# Reading a nanobody interface on a Streptomyces response regulator

Target, a Streptomyces response regulator transcription factor (possibly one domain): MRAGGSKTEQRDSLDGASPPGLKMLTEREREVLLLLADGPDNRTLARDLGIAERTVRAHLASINHKLGVQSRLQAGLLAVRHRMELSPE

Starting nanobody: QVQLVESGGGLVQPGGSLRLSCAASGSISSLSRVGWYRQAPGEQRESVASMYRSGRTKYADSVKGRFTISRDNAKNTVALQMNSLKPEDTAVYYCHASIFDDDDHDHYWGQGTQVTVSS

Computed backbone of the complex, before any changes:
Amino acid sequence: MRAGGSKTEQRDSLDGASPPGLKMLTEREREVLLLLADGPDNRTLARDLGIAERTVRAHLASINHKLGVQSRLQAGLLAVRHRMELSPE
Amino acid sequence: QVQLVESGGGLVQPGGSLRLSCAASGSISSLSRVGWYRQAPGEQRESVASMYRSGRTKYADSVKGRFTISRDNAKNTVALQMNSLKPEDTAVYYCHASIFDDDDHDHYWGQGTQVTVSS
């Protein structure tokens, strides 16, 4: 159930509208999610971003929780679909 | 704190080439991602090309095979070689960099350089 979205447009995702959890991601989580669109493993993500693998795992867990998804594949598909919204600024 | 300054924009005929350069006035060697974005009037800003700390690159589908991103750590610069330019490449091009660590993630933007592809 979604209450009180701040957007002026519908949030029901009938046409690929943003899932509500995207707005709740931190800047770091948005960057990690954007990279997931290409399907890298955790070691690659860590190397690309210059952080520890355990930090990547923590970000992924938080992303999955906020987006309401159960897998990195599901998260990655959302990243592809919403790439414009995930871009910095 | 990193400051980014773009150069190399201008007017070019379709089919021509331009090379954009981005000079950083700070430490660039530890950046997690460097890249180029562009924005045409009335459009959302879009990613054109990125390079990660690992050296791995990504390109927008519309520029693959025509644009090449590169980084020169000794000169503290990032470049975008743009070949086979088309009118739809007309936009303001922005250099972008980000620093990502365990507890922090900062974004830096240049002021932009205009690229116009027109006869």
């Amino acid at each position: 159930m979604r209450a009180g979205g701040s957007k002026t447009e519908q949030r029901d995702s009938l046409d690929g509208a943003s899932p509500p959890g995207l707005k709740m991601l931190t800047e770091r989580e948005r960057e990690v999610l954007l990279l997931l669109a290409d399907g890298p493993d955790n070691r690659t993500l860590a190397r690309d971003l210059g952080i520890a693998e355990r930090t990547v795992r923590a970000h992924l867990a938080s992303i999955n929780h906020k987006l309401g998804v159960q897998s990195r594949l599901q998260a990655g598909l959302l990243a592809v679909r919403h790439r414009m919204e995930l871009s910095p600024e | 704190q990193v400051q980014l300054v773009e150069s190399g924009g201008g007017l070019v005929q379709p089919g021509g080439s331009l090379r954009l350069s981005c000079a950083a006035s700070g430490s660039i060697s530890s950046l997690s991602r460097v890249g180029w974005y562009r924005q045409a009037p009335g459009e959302q800003r879009e990613s054109v090309a990125s390079m990660y700390r690992s050296g791995r690159t990504k390109y927008a589908d519309s520029v693959k095979g025509r644009f090449t991103i590169s980084r020169d750590n000794a000169k503290n610069t990032v470049a975008l070689q743009m070949n086979s330019l088309k009118p739809e490449d007309t936009a303001v091009y922005y250099c972008h960099a980000s620093i990502f660590d365990d507890d922090d993630h900062d974004h830096y933007w240049g002021q932009g350089t205009q690229v116009t592809v027109s006869s």

The site spans a largely helical surface from target Glu27 to His59, plus the C-terminal region around Pro88. All structures and outcomes here are computed, with none measured at the bench.

Numbering is sequential along each chain, not by an antibody scheme. Substituted residues belong to the nanobody, and each variant is built on, and compared with, the running best.

## The CDR3 loop

With Phe100 to Pro and Asp102 to Ile, is binding tightened or loosened?

Prediction: Loosened. Phe100 lies against target Arg28, Glu31, Val32, Leu49, Ile51 and His59, while Asp102 hydrogen-bonds to target Thr55. The variant has no reliable pose, and either substitution could be responsible.

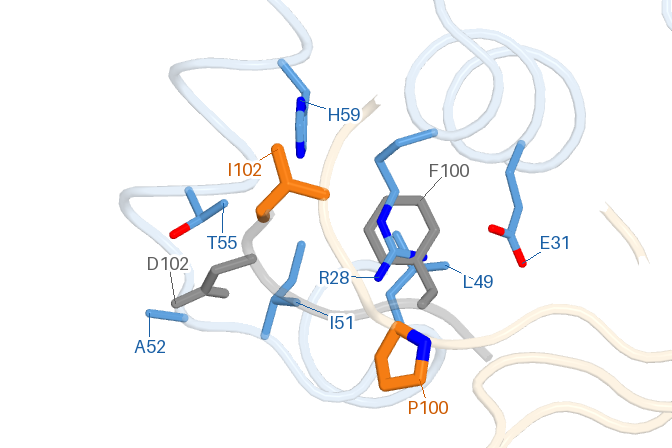
Phe100 to Pro and Asp102 to Ile near target Arg28, Leu49 and Thr55, with old side chains gray, new ones orange and target residues blue. The close-ups each come from a single predicted structure, whose polar contacts are dashed; the text follows the consensus of the predictions, so the two can differ.

Is Asp106 to Asn a favorable change for binding?

Prediction: Yes, and it is carried forward. Neither side chain touches the target consistently, and nanobody Ser32 and His105 each lose a contact, so the contacts leave the gain unexplained.

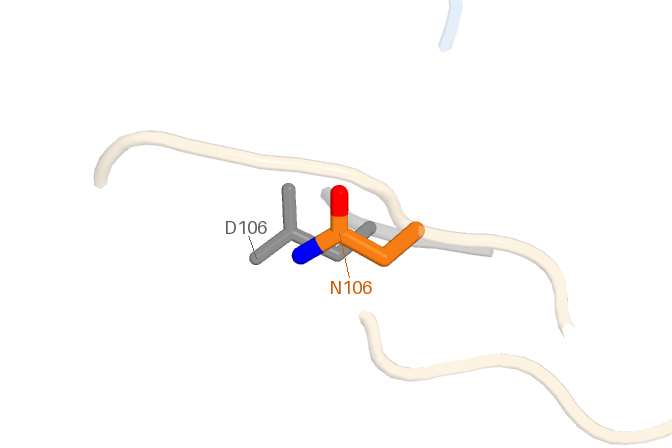
Asp106 to Asn, with no target residue near enough to draw.

## CDR2 and the neighboring loops

Do Leu31 to Met and Tyr52 to Leu weaken binding?

Prediction: No, they strengthen it, and both join the running best. CDR1 position 31 makes no lasting contact either way. In CDR2, Leu52 takes over tyrosine's contacts with target Leu35 and Asp48. Elsewhere, nanobody Lys58 no longer sits near the like-charged target Arg83. Neither substitution can be credited alone.

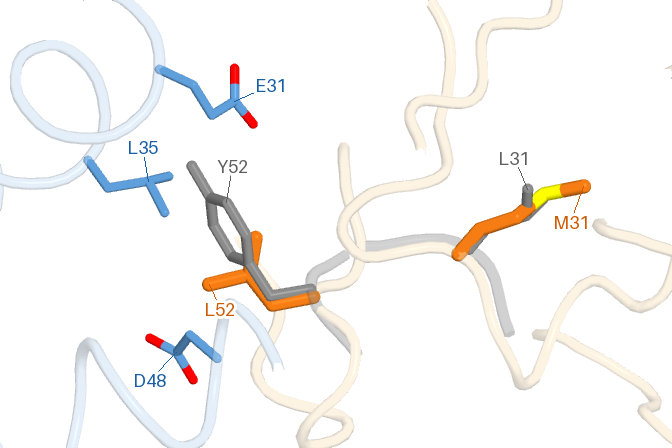
Tyr52 to Leu and Leu31 to Met, with target Glu31, Leu35 and Asp48.

Does Leu52 to Asn give the target a stronger partner?

Prediction: No, a far weaker one, with no dependable pose. Leucine rests against target Leu35 and Asp48. Asparagine is similar in size but polar, which suggests that this spot needs a nonpolar surface.

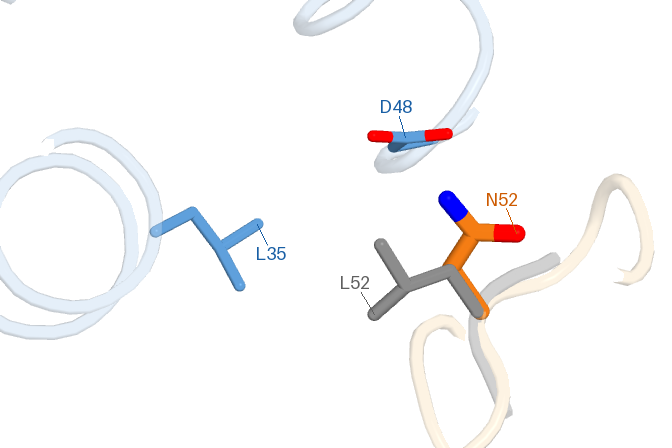
Leu52 to Asn, overlaid on the earlier pose, beside target Leu35 and Asp48.

Does Ser54 to Glu improve recognition of the target?

Prediction: No, recognition worsens sharply. Ser54 nestles against target Arg47 and Asp48 and hydrogen-bonds to the latter. The variant cannot be placed confidently, plausibly because glutamate brings bulk and negative charge next to that aspartate.

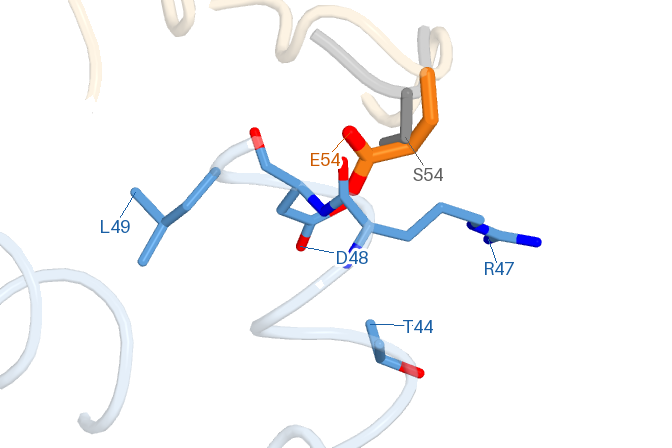
Ser54 to Glu, overlaid on the earlier pose, near target Arg47 and Asp48.

With Leu52 to Val and Phe100 to Met, does binding tighten or loosen?

Prediction: It loosens greatly. Val52 still meets target Leu35 and Asp48, but Met100 misses target Val32, and nanobody Ser54 loses its packing against target Asp48. Two smaller side chains may fill the interface less well, though their effects cannot be separated.

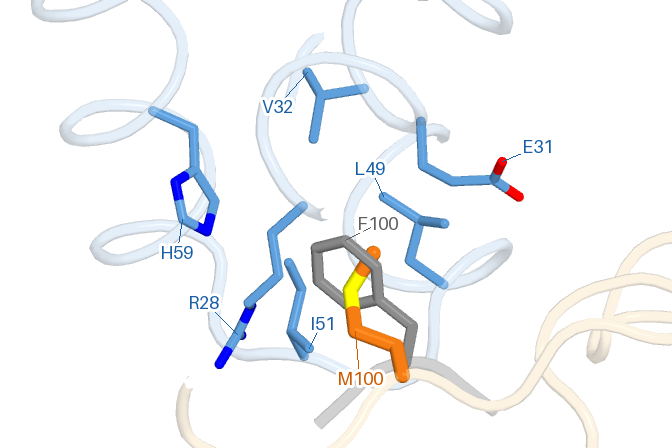
Phe100 to Met among target Arg28, Val32, Leu49 and Ile51.

Would Lys58 to Ile be favorable for binding?

Prediction: Yes, and Ile58 enters the running best. Lysine's salt bridge with target Asp38 gives way to simple packing against that residue, and nanobody Arg56 gains contact with target Thr44. Exposed salt bridges often contribute little because water competes for both charges, which may explain why this one is dispensable.

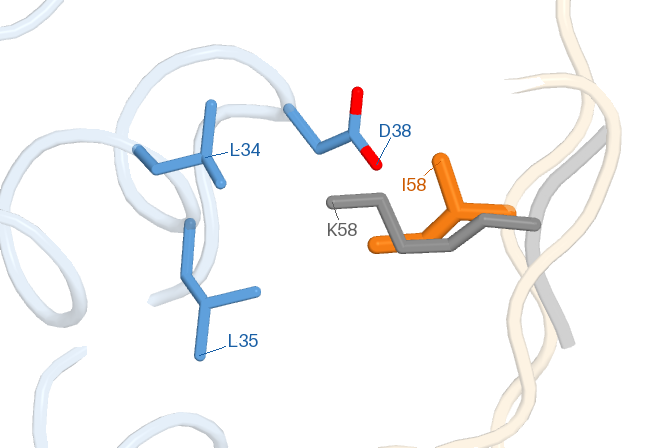
Lys58 to Ile beside target Leu34, Leu35 and Asp38.

## CDR3 and the helical face

Does Phe100 to Leu weaken binding?

Prediction: Yes, severely. Leucine keeps target Arg28 and Leu49 but loses Glu31, Val32 and Ile51, and a new hydrogen bond from nanobody Ser98 to target Glu31 does not compensate. Hydrophobicity alone appears insufficient without the ring's breadth and reach.

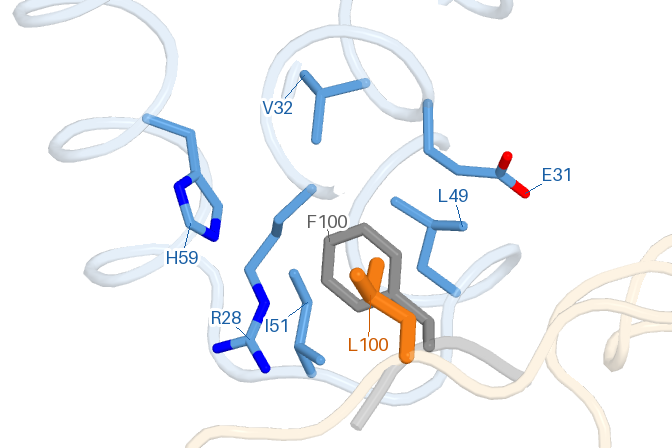
Phe100 to Leu among target Arg28, Glu31, Val32, Leu49 and Ile51.

Do Ser98 to Leu and Phe100 to Leu together make a stronger partner?

Prediction: No, a much weaker one. Leu98 presses against target Glu31, which serine only grazes, but Leu100 retains just Glu31 from the ring's contacts. Nanobody Arg53 also loses its backbone hydrogen bond to target Asp48. Added bulk nearby does not seem to replace the ring.

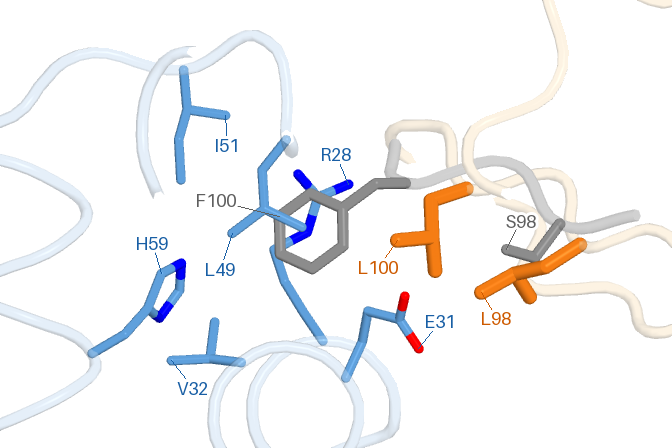
Ser98 to Leu and Phe100 to Leu near target Arg28, Glu31 and Leu49.

Does Phe100 to His confer better recognition?

Prediction: No, recognition is far worse, and no convincing pose emerges. Histidine is also aromatic, but it is smaller and more polar, probably a poor match for target Val32, Leu49 and Ile51.

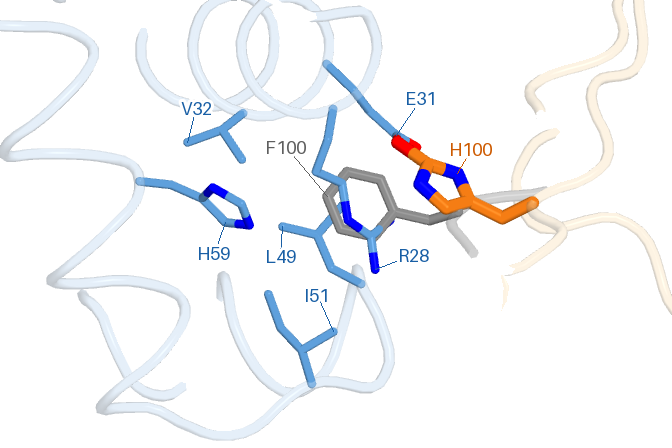
Phe100 to His near target Val32, Leu49 and Ile51.

Do Ser54 to Gln and Phe100 to Tyr tighten or loosen binding?

Prediction: They loosen it greatly, leaving the pose uncertain. Glutamine may crowd serine's place at target Asp48, or tyrosine's hydroxyl may not fit the patch that phenylalanine covers. This pair cannot distinguish the two explanations.

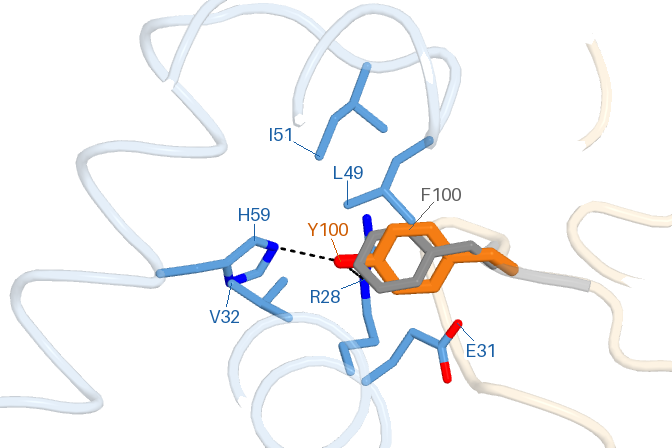
Phe100 to Tyr near target Arg28, Val32, Leu49 and Ile51.

Are His105 to Val and His107 to Ile favorable changes?

Prediction: No, strongly unfavorable. Val105 keeps target Glu27 and Arg28 but loses Glu31, while position 107 trades target Pro88 for Glu27. Nanobody framework residues Gln44 and Trp109 lose target Met84 and Glu89, respectively. Together, the substitutions seem to disturb the hold on the C-terminal region.

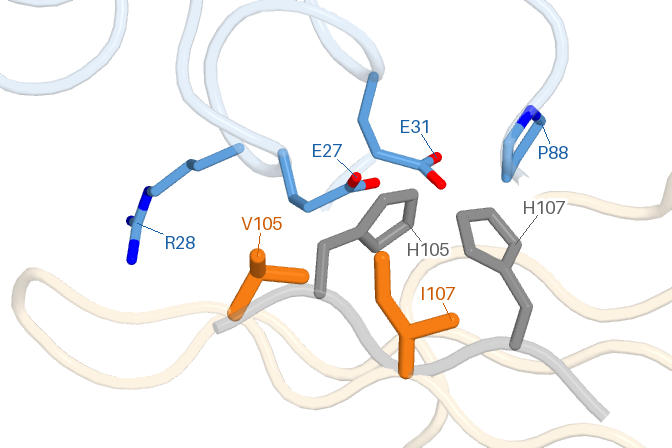
His105 to Val and His107 to Ile, with target Glu27, Arg28, Glu31 and Pro88.

Is binding weakened by Phe100 to Leu with Asp102 to Arg?

Prediction: Yes, substantially. Arg102 makes a backbone hydrogen bond to target Arg28, which aspartate only brushes, but Leu100 again reaches only target Arg28 and Leu49. The missing ring could account for the result, since Leu100 fares very poorly alone.

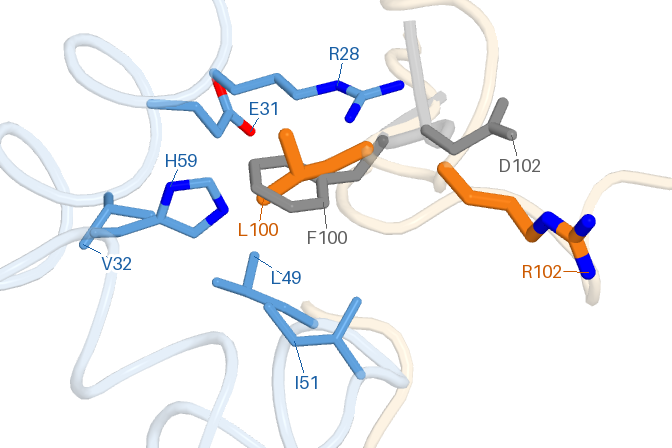
Phe100 to Leu and Asp102 to Arg near target Arg28, Leu49 and Ile51.

## Around target Asp48, Glu31 and Arg28

Does Arg53 to Thr offer the target a stronger partner?

Prediction: No, a far weaker one. In CDR2, threonine preserves the backbone hydrogen bond to target Asp48 and adds another to that residue's backbone, while nanobody Arg56 loses target Thr44. These contacts hardly explain so large a drop. Arginine's positive charge may help near an acidic surface.

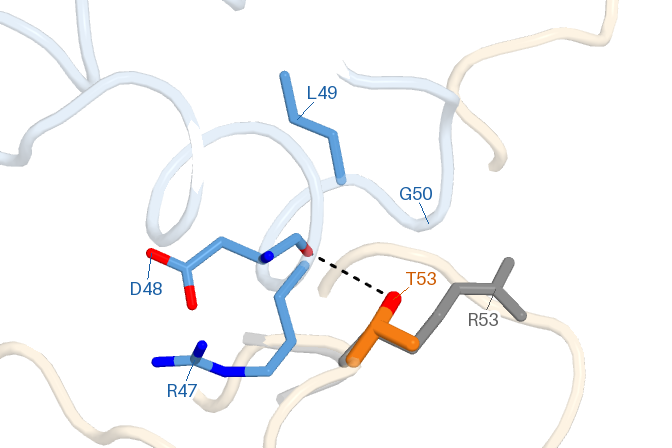
Arg53 to Thr beside target Arg47, Asp48, Leu49 and Gly50.

Do Arg33 to Asn and His107 to Leu improve recognition?

Prediction: No, it deteriorates sharply, with no trustworthy pose. Arg33 in CDR1 forms a salt bridge with target Glu31 that neutral asparagine cannot reproduce, and His107 rests on target Pro88. Disturbing either contact could matter.

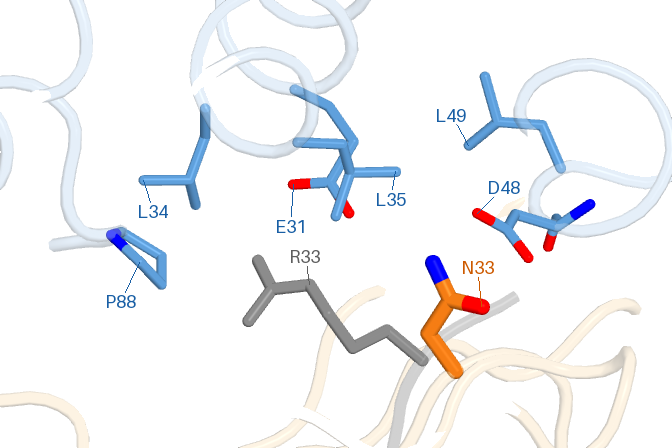
Arg33 to Asn, overlaid on the earlier pose, near target Glu31, Leu35 and Leu49.

With Asp103 to Tyr, is binding tighter or looser?

Prediction: Seemingly neither, so the running best stands. Both side chains only skim target Arg28, suggesting that this CDR3 position is too peripheral for a ring to help.

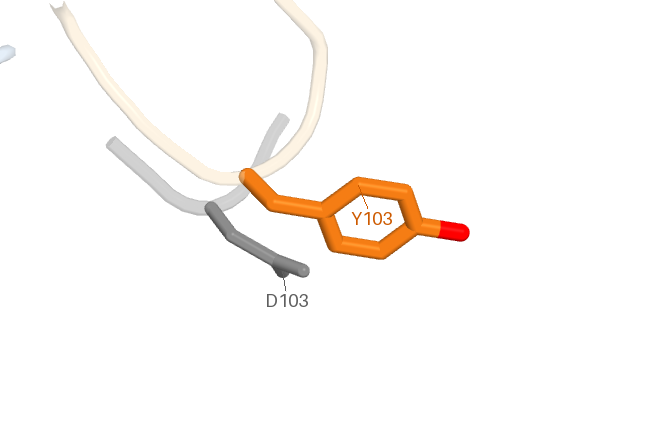
Asp103 to Tyr, with no target residue within drawing range.

Is Phe100 to Thr favorable for binding?

Prediction: No, highly unfavorable, and the model settles on no clear pose. Short, polar threonine probably cannot span the surface from target Arg28 to Ile51 as phenylalanine does.

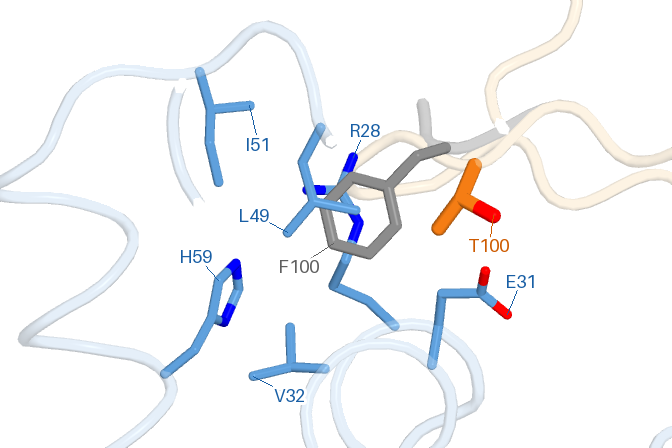
Phe100 to Thr near target Arg28, Val32, Leu49 and Ile51.

Do Leu52 to Tyr and Phe100 to Glu weaken binding?

Prediction: Yes, greatly, and no reliable pose remains. Tyr52 contacts target Leu35 and Asp48 in the starting design, so Glu100 is the likelier cause, though it is not tested alone. It would put negative charge beside target Glu31 and a nonpolar patch.

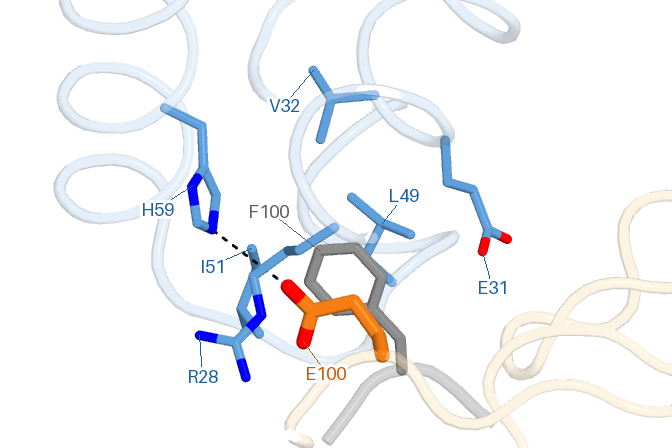
Phe100 to Glu near target Glu31, Val32, Leu49 and Ile51.

## What the target wants

The best design overall carries Leu31 to Met, Tyr52 to Leu, Lys58 to Ile and Asp106 to Asn. It is predicted to bind far better than the start, with moderate confidence in its interface.

Final nanobody: QVQLVESGGGLVQPGGSLRLSCAASGSISSMSRVGWYRQAPGEQRESVASMLRSGRTIYADSVKGRFTISRDNAKNTVALQMNSLKPEDTAVYYCHASIFDDDDHNHYWGQGTQVTVSS

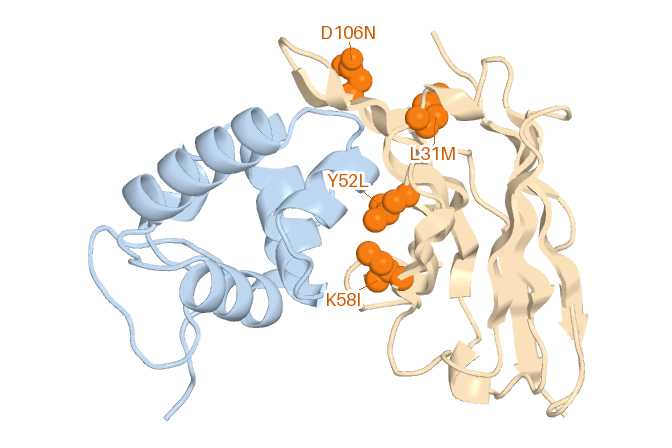
The final complex, with the target pale blue, the nanobody pale orange and side chains that differ from the start as orange spheres.

The predictions most consistently favor phenylalanine at nanobody position 100, covering target Val32, Leu49 and Ile51 alongside Arg28 and Glu31. Every variant that replaces it fares worse, including those with Leu, His or Thr as the only substitution.

In CDR2, they favor a hydrophobic side chain at 52 against target Leu35, arginine at 53, a small hydrogen-bonding serine at 54 beside target Asp48, and isoleucine over lysine at 58. Asn106 in CDR3 is favored without an evident contact.

Nanobody Arg33, paired with target Glu31, and His105 and His107 appear worth keeping, though the evidence comes only from paired substitutions. The modelled interface also has framework Tyr37, Gln44, Glu46 and Trp109 against the target's C-terminal region.

The predictions argue against shrinking or adding polarity to the ring at 100, putting a polar amide at 52, or placing a long acidic side chain next to target Asp48.